# Edits to a minibinder against a DUF3077 domain-containing protein

The target is a bacterial DUF3077 domain-containing protein.

Target sequence: MAELHSADVTPYLSDIGGYLTACTDTFLQVGAILRQAALLTEKHTDLNKLISAAEFLVDDMGNSADCWSEEVKEKEFKND

Starting binder: RRRRRRFSSEERERRIREALALIADVKEKAESSGSSSEEDRILAVIAEIVLEGFSFFESFFDSFFSIFRSQ

Predicted complex (target, then binder):
């Protein structure tokens, strides 16, 4: 009877899924900007190295958010 | 969206550590330099934003993932 706060994540799953999708889209857009910046900066400079490393991290974050969005959506379906 | 599983989990973690270490080195070098202060300042600020942004992202996921999986 008193478990309604700890056991009920269903009202939040749709919102969380939407948030993760928005994160995915944002990270993809930032990654594309960083890719262009890397092409426009001189190779072997600290700036180019920074941009390229940041692009990798942002790409990884986008992939994680996308995978997580799918997990949340699968959980939502199971919870009825 | 077709970017899933480009690396094994272990290889992914290694590459993340390498990227973070590279960014931290660039930040530290830029902060210790005094001769090109404007460009080094911008570089250090960008590096700091990337490091903090990634840290916040990982912290958010770790916290949420823990709650989500505790079903």
């Amino acid at each position: 009877m008193a478990e309604l706060h700890s056991a009920d994540v269903t009202p939040y799953l749709s919102d969380i899924g939407g948030y993760l999708t928005a994160c995915t889209d944002t990270f993809l857009q930032v990654g594309a900007i960083l890719r262009q910046a890397a092409l426009l900066t001189e190779k072997h400079t600290d700036l180019n190295k920074l941009i390229s490393a940041a692009e990798f991290l942002v790409d990884d974050m986008g992939n994680s958010a996308d995978c997580w969005s799918e997990e949340v959506k699968e959980k939502e379906f199971k919870n009825d | 969206r077709r970017r899933r599983r480009r690396f094994s989990s272990e290889e992914r973690e290694r590459r993340i550590r390498e990227a973070l270490a590279l960014i931290a080195d660039v930040k530290e070098k830029a902060e210790s330099s005094g001769s090109s202060s404007e460009e080094d300042r911008i570089l250090a600020v960008i590096a700091e934003i990337v490091l903090e942004g990634f840290s916040f992202f990982e912290s958010f996921f770790d916290s949420f993932f823990s709650i989500f999986r505790s079903q």

All structures and binding outcomes described here are computed, and none has been measured.

## Round 1: V26I and F54Y

Binder Val26, in helix 1, rests on target Asp46, while Phe54, in helix 2, lies against target Leu57 and Met61. Predicted affinity increases, and this variant becomes the current lead. Ile26 also reaches target Lys49 and Leu50, and Tyr54 keeps the old ring's partners. The larger aliphatic side chain may fill space better, though neither edit is tested alone.

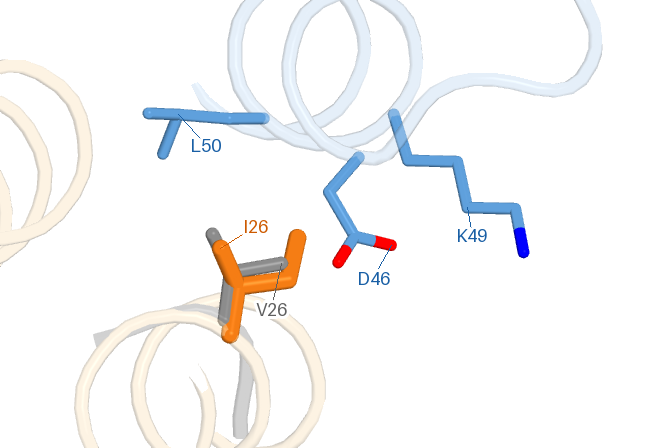
V26I beside target Asp46, Lys49 and Leu50, with the old side chain gray, the new one orange and target residues blue. Only one of the repeated predictions is pictured each time, with dashes for its possible hydrogen bonds; the text counts only contacts that most of the models share.

## Round 2: K29L, L43M and F68L

Lys29, in helix 1, forms a salt bridge with target Asp46. In helix 2, Leu43 meets target Asp46 and Leu47, and Phe68 meets Leu13, Glu71, Val72 and Lys75. The calculation favors the variant, which becomes the current lead with all three edits. Leu29 only grazes Asp46 and Leu68 retains just Leu13 and Lys75, but Met43 extends to Leu50. That added nonpolar packing may offset the losses.

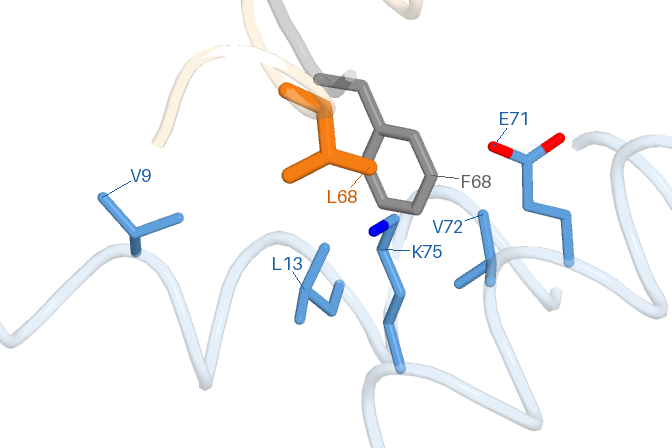
F68L with target Val9, Leu13, Glu71, Val72 and Lys75.

## Round 3: F7M, R12F and F61S

Phe7, in the N-terminal loop, has no lasting contact. Arg12, in helix 1, pairs with target Asp60, and Phe61, in helix 2, sits against target Leu20 and Trp68. The combination is predicted to be severely damaging and is dropped. No reliable binding arrangement emerges, so new contacts cannot be assigned. Removing a salt bridge and an aromatic anchor together is a plausible cause.

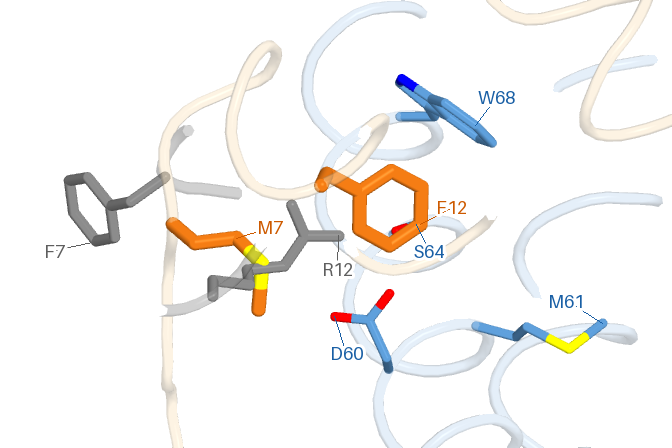
R12F and F7M, laid onto the earlier design's pose, with target Asp60, Met61, Ser64 and Trp68.

## Round 4: R6S, I16V and F61V

Loop residue Arg6 touches target Cys67, Ile16 in helix 1 covers target Phe56, Leu57 and Asp60, and Phe61 spans Leu20 and Trp68. This variant is a poorer predicted binder than the current lead. Ser6 disengages, Val16 only skims its partners, and Val61 loses Leu20. The shorter side chains probably leave gaps.

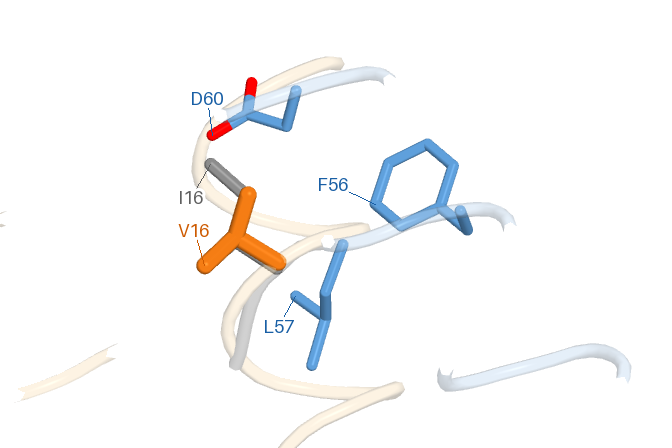
I16V with target Phe56, Leu57 and Asp60.

## Round 5: F61S and D62N

In helix 2, Phe61 contacts target Leu20 and Trp68, and Asp62 brushes Trp68. Predicted affinity decreases, so neither edit is kept. Ser61 touches only Trp68, and Asn62 makes no persistent contact. A small polar residue seems a poor substitute for a ring between these hydrophobic side chains.

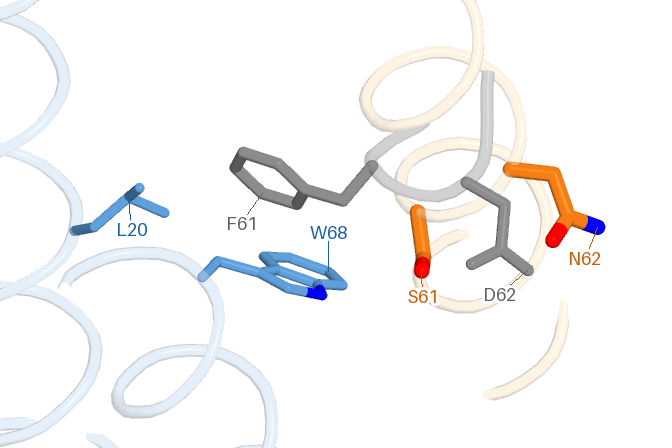
F61S and D62N with target Leu20 and Trp68.

## Round 6: E39D and M43F

Early in helix 2, Glu39 leans on target Leu47, and Met43 lies across Asp46, Leu47 and Leu50. The calculation disfavors the pair. Asp39 falls short of the target, and Phe43 retains only Leu47. A rigid ring may follow this surface less well than flexible methionine.

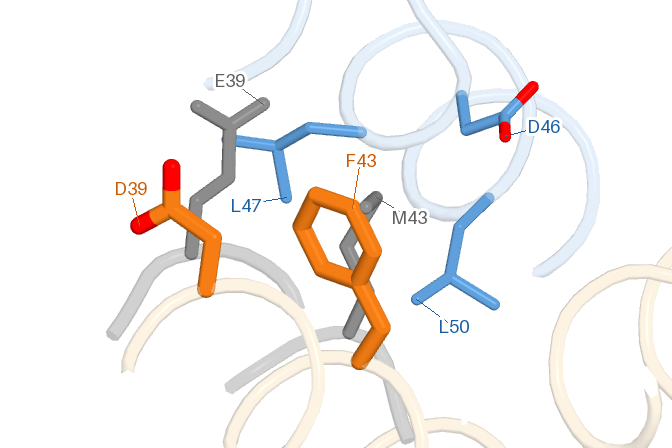
M43F and E39D with target Asp46, Leu47 and Leu50.

## Round 7: R12Y and L22A

In helix 1, Arg12 makes the salt bridge to target Asp60, and Leu22 rests on target Lys49. The edits are predicted to be tolerated, with no clear gain, so the current lead stands. Ala22 leaves Lys49, while Tyr12 lies against Phe56 and Asp60 and hydrogen-bonds to the latter. These interactions may compensate for the missing charge pair.

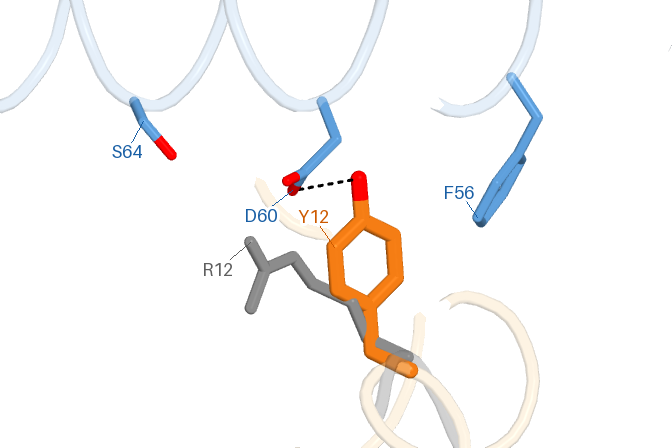
R12Y with target Phe56, Asp60 and Ser64.

## Round 8: R6F and I16W

Arg6 meets target Cys67, and Ile16 sits on target Phe56, Leu57 and Asp60. By the model, this variant is far less likely to bind. Phe6 only grazes Asn63 and Cys67, and Trp16, despite its size, makes faint contact with isoleucine's former partners. Since valine also engages them poorly, position 16 appears to need a particular shape.

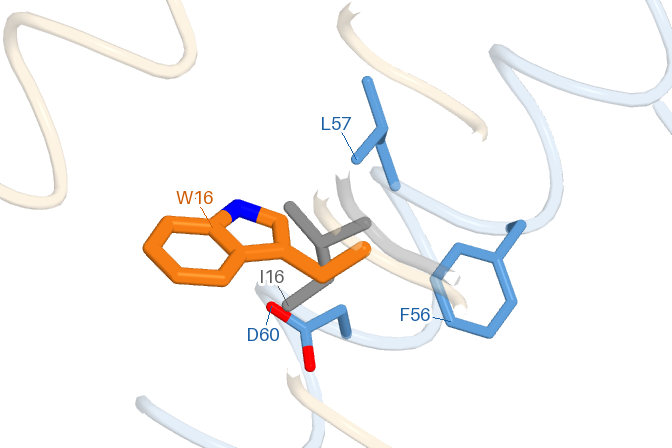
I16W with target Phe56, Leu57 and Asp60.

## Round 9: R6Y, R15M and F57H

Arg6 touches target Cys67, and Arg15 in helix 1 touches Phe56. Phe57, in helix 2, nestles among target Phe27, Met61, Ala65 and Trp68. Predicted affinity decreases sharply. Tyr6 disengages, Met15 keeps Phe56, and His57 keeps all but Ala65. A polar ring may suit this hydrophobic pocket badly, although the contacts alone do not explain so large a drop.

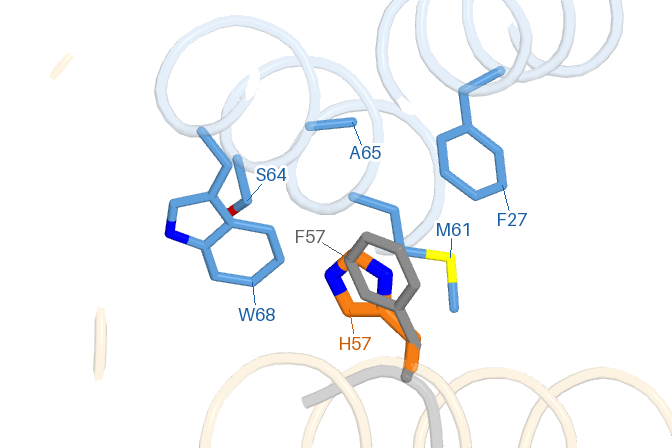
F57H with target Phe27, Met61, Ser64, Ala65 and Trp68.

## Round 10: R6S, G53A and F65H

Arg6 contacts target Cys67. In helix 2, Gly53 skims target Met61, and Phe65 covers Leu20, Trp68, Glu71 and Val72. The result is a poorer predicted binder. Ser6 and Ala53 hold no stable contacts, and His65 exchanges the packing for a hydrogen bond to Glu71. That bond probably cannot repay the lost hydrophobic burial.

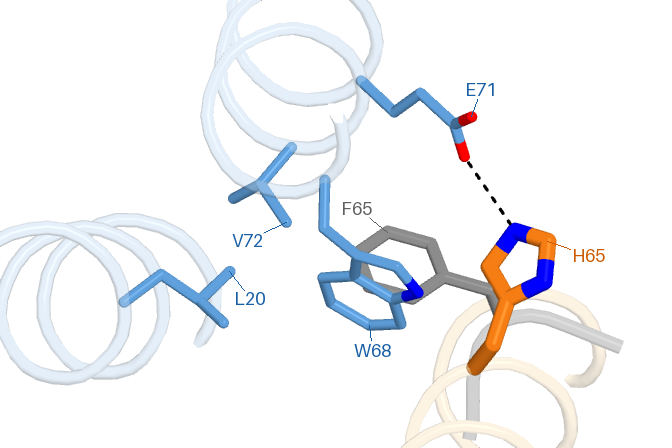
F65H with target Leu20, Trp68, Glu71 and Val72.

## Round 11: R3H and L68E

Loop residue Arg3 has a backbone hydrogen bond with target Asp66, and Leu68, late in helix 2, meets target Leu13 and Lys75. These edits are predicted to be damaging. His3 loses its hold, and Glu68 keeps Lys75 but gives up Leu13 and approaches target Glu71. Repulsion between the two glutamates is a likely contributor.

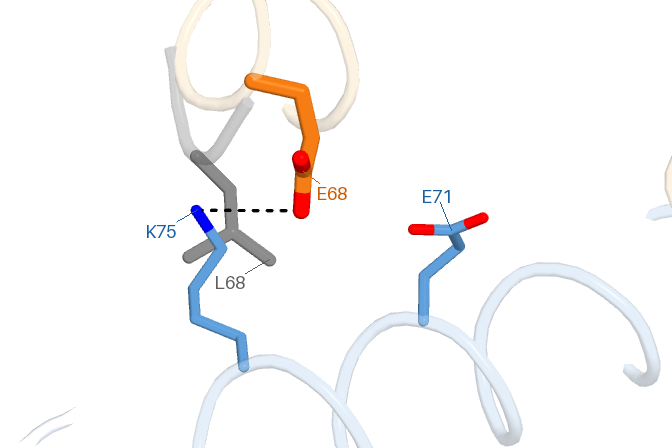
L68E with target Glu71 and Lys75, with the old binder laid onto the new pose.

## Round 12: R5Y and F57Y

Loop residue Arg5 brushes target Cys67, and Phe57 fills the pocket of target Phe27, Met61, Ala65 and Trp68. The variant is disfavored by the calculation. Tyr5 finds no regular partner. Tyr57 keeps Phe27 and Met61 and hydrogen-bonds to the Met61 backbone, but loses Ala65 and Trp68. Accommodating the hydroxyl may shift the ring from its best position.

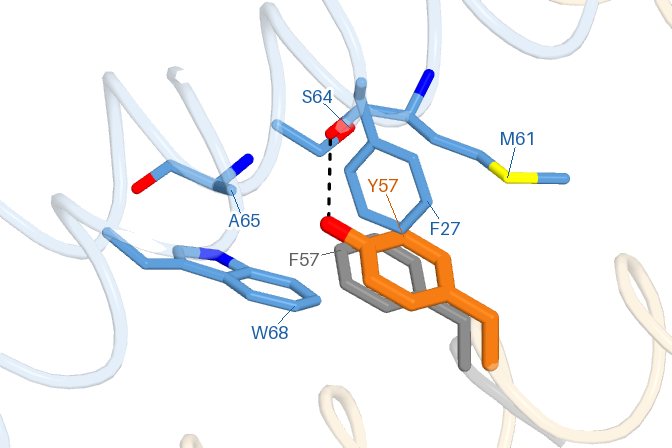
F57Y with target Phe27, Met61, Ser64, Ala65 and Trp68.

## Round 13: R4Y, Y54I and L68Q

Loop residue Arg4 grazes target Cys67, Tyr54 lies on target Leu57 and Met61, and Leu68 on Leu13 and Lys75. This is a much poorer predicted binder. Tyr4 skims Asn63, Ile54 keeps the same partners, and Gln68 moves to Val9. Losing the ring at 54 and the nonpolar side chain at 68 could both matter.

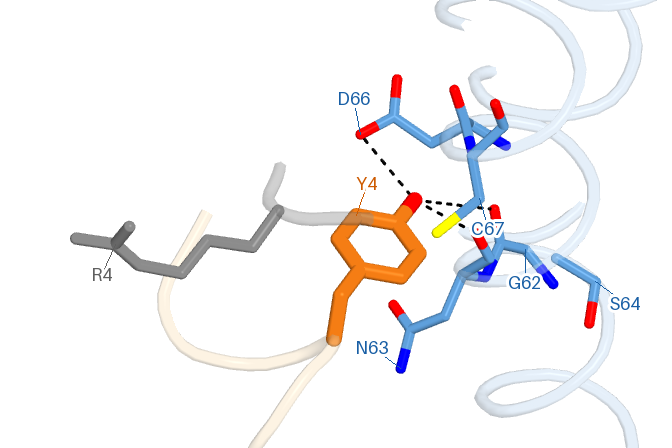
R4Y with target Gly62, Asn63, Ser64, Asp66 and Cys67, with the old binder laid onto the new pose.

## Round 14: A19Q and F65Y

Ala19, in helix 1, faces target Phe56 and Leu57, and Phe65 covers Leu20, Trp68, Glu71 and Val72. The model rates binding as less likely. Gln19 adds Ala53, but nearby binder residues Ile16 and Leu22 lose Phe56 and Lys49 respectively, and Tyr65 merely brushes Glu71. Glutamine may crowd the helices, and position 65 again seems ill suited to a polar group.

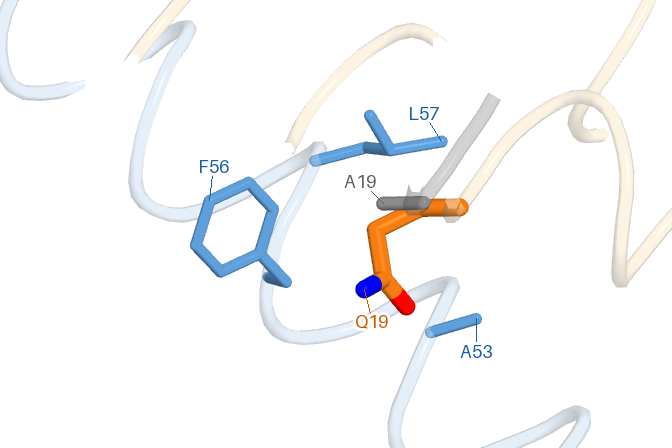
A19Q with target Ala53, Phe56 and Leu57.

## Round 15: R15L, I23L and L68F

In helix 1, Arg15 touches target Phe56, and Ile23 touches Leu50 and Ala53. Leu68 meets target Leu13 and Lys75. The calculation strongly disfavors this set. Leu15 keeps Phe56, Leu23 loses Ala53, and Phe68 regains Glu71 and Val72. Because Phe68 was present in an earlier lead, suspicion falls more on helix 1, where binder residues 16, 19 and 26 also shed contacts.

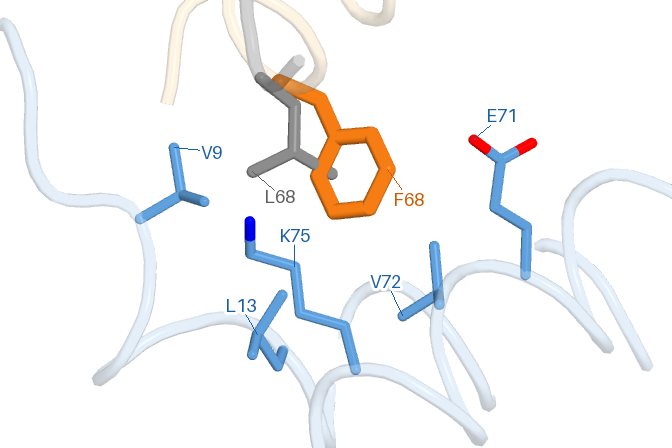
L68F with target Val9, Leu13, Glu71, Val72 and Lys75.

## Round 16: F57K and L68I

Phe57 sits among target Phe27, Met61, Ala65 and Trp68, and Leu68 against Leu13 and Lys75. Predicted affinity decreases greatly. Lys57 forms a salt bridge with Asp60 and a hydrogen bond with Ser64, but retains only Met61 from the pocket. Ile68 shifts to Val72. The new polar bonds apparently cannot replace a buried ring.

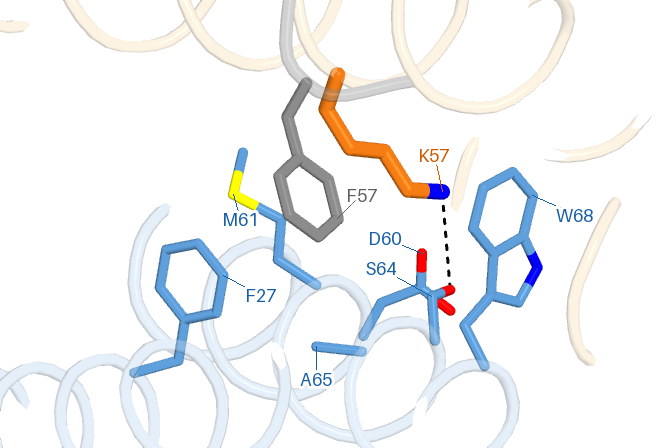
F57K with target Phe27, Asp60, Met61, Ser64, Ala65 and Trp68.

## Round 17: R4E and Q71R

At the binder's two ends, Arg4 grazes target Cys67 and Gln71 grazes target Val9. The pair makes a poorer predicted binder. Glu4 has no lasting contact, and Arg71 only skims Asp8. These marginal contacts do not explain the decline, though a negative charge at 4 may be unwelcome near target Asp66.

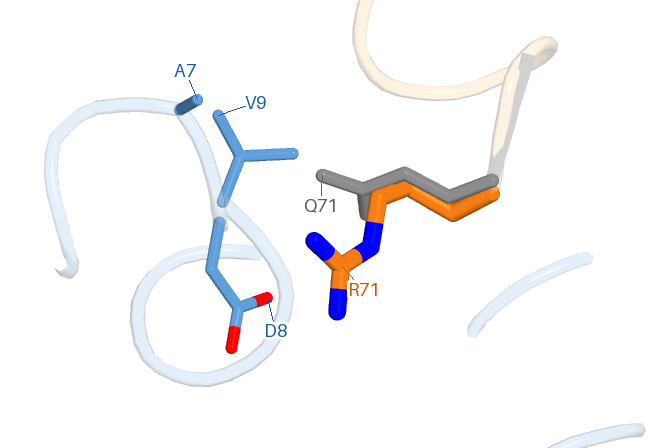
Q71R with target Ala7, Asp8 and Val9.

## Round 18: M43S, E58Y and F61Y

In helix 2, Met43 covers target Asp46, Leu47 and Leu50, Glu58 sits near the like-charged Asp60, and Phe61 meets Leu20 and Trp68. Together, the edits are predicted to be damaging. Tyr58 hydrogen-bonds to Asp60 and Ser64 and rests on Ser64 and Trp68. However, Ser43 only brushes the two leucines and Tyr61 loses Leu20, which may mask a benefit at 58.

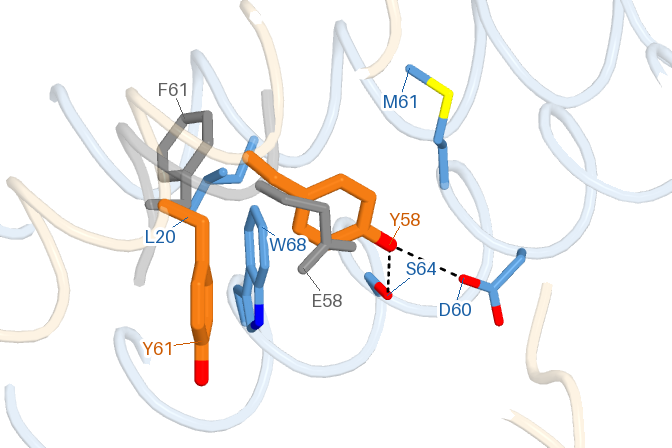
E58Y and F61Y with target Leu20, Asp60, Met61, Ser64 and Trp68.

## Round 19: R6S, L22A and F61S

Arg6 touches target Cys67, Leu22 touches Lys49, and Phe61 spans Leu20 and Trp68. By the model, the variant is less likely to bind. Ser6 and Ala22 disengage, and Ser61 keeps only Trp68. Since L22A was part of a tolerated pair, the edits at 6 and 61 are the likelier causes.

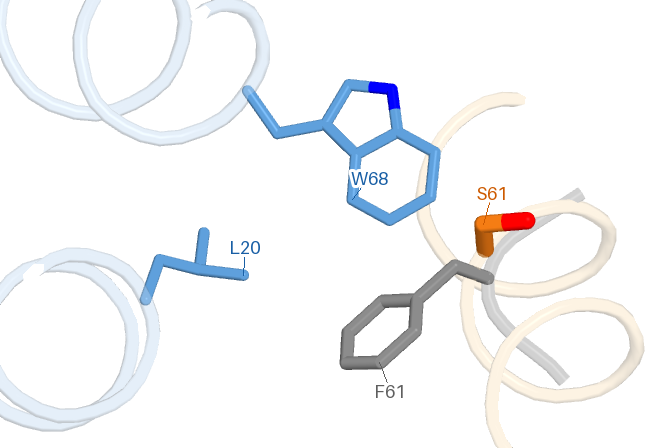
F61S with target Leu20 and Trp68.

## The final design

The best predicted binder overall is the round 2 design, which carries V26I, K29L, L43M, F54Y and F68L. It is favored over the starting design, and its interface is modelled with confidence.

Final sequence: RRRRRRFSSEERERRIREALALIADIKELAESSGSSSEEDRIMAVIAEIVLEGYSFFESFFDSFFSILRSQ

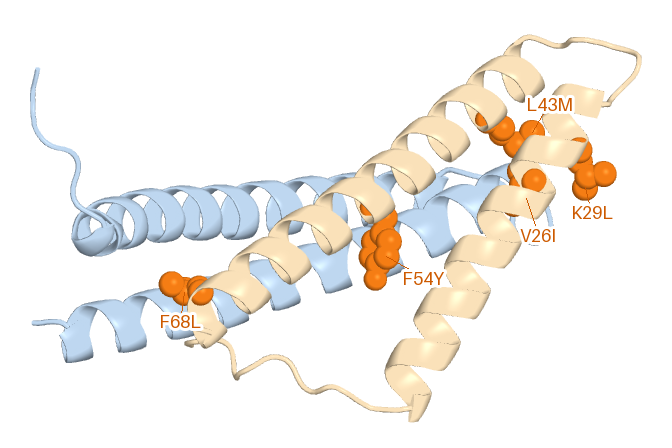
The final complex, with the target pale blue, the binder pale orange and side chains that differ from the start as orange spheres.

## What the predictions favor for this target

The predictions favor a largely hydrophobic face across both binder helices. Phenylalanine is preferred at binder positions 57, 61 and 65, which surround target Trp68 and reach Phe27, Met61, Leu20 and Val72. Every variant that replaces one of them is disfavored, even with tyrosine. Tyr54 suits target Leu57 and Met61, and nonpolar Leu68 suits Leu13.

Along the target surface from Asp46 to Leu57, the model favors isoleucine at binder positions 16, 23 and 26, a small alanine at 19 and flexible methionine at 43. Target Asp60 appears to accept either arginine or tyrosine from position 12. The N-terminal arginines are best retained, though their role is less clear.

The calculations argue against trading buried packing for polar bonds, shrinking or enlarging Ile16, and placing an acid near target Glu71. Because all edits came in groups, these preferences for single positions remain inferences.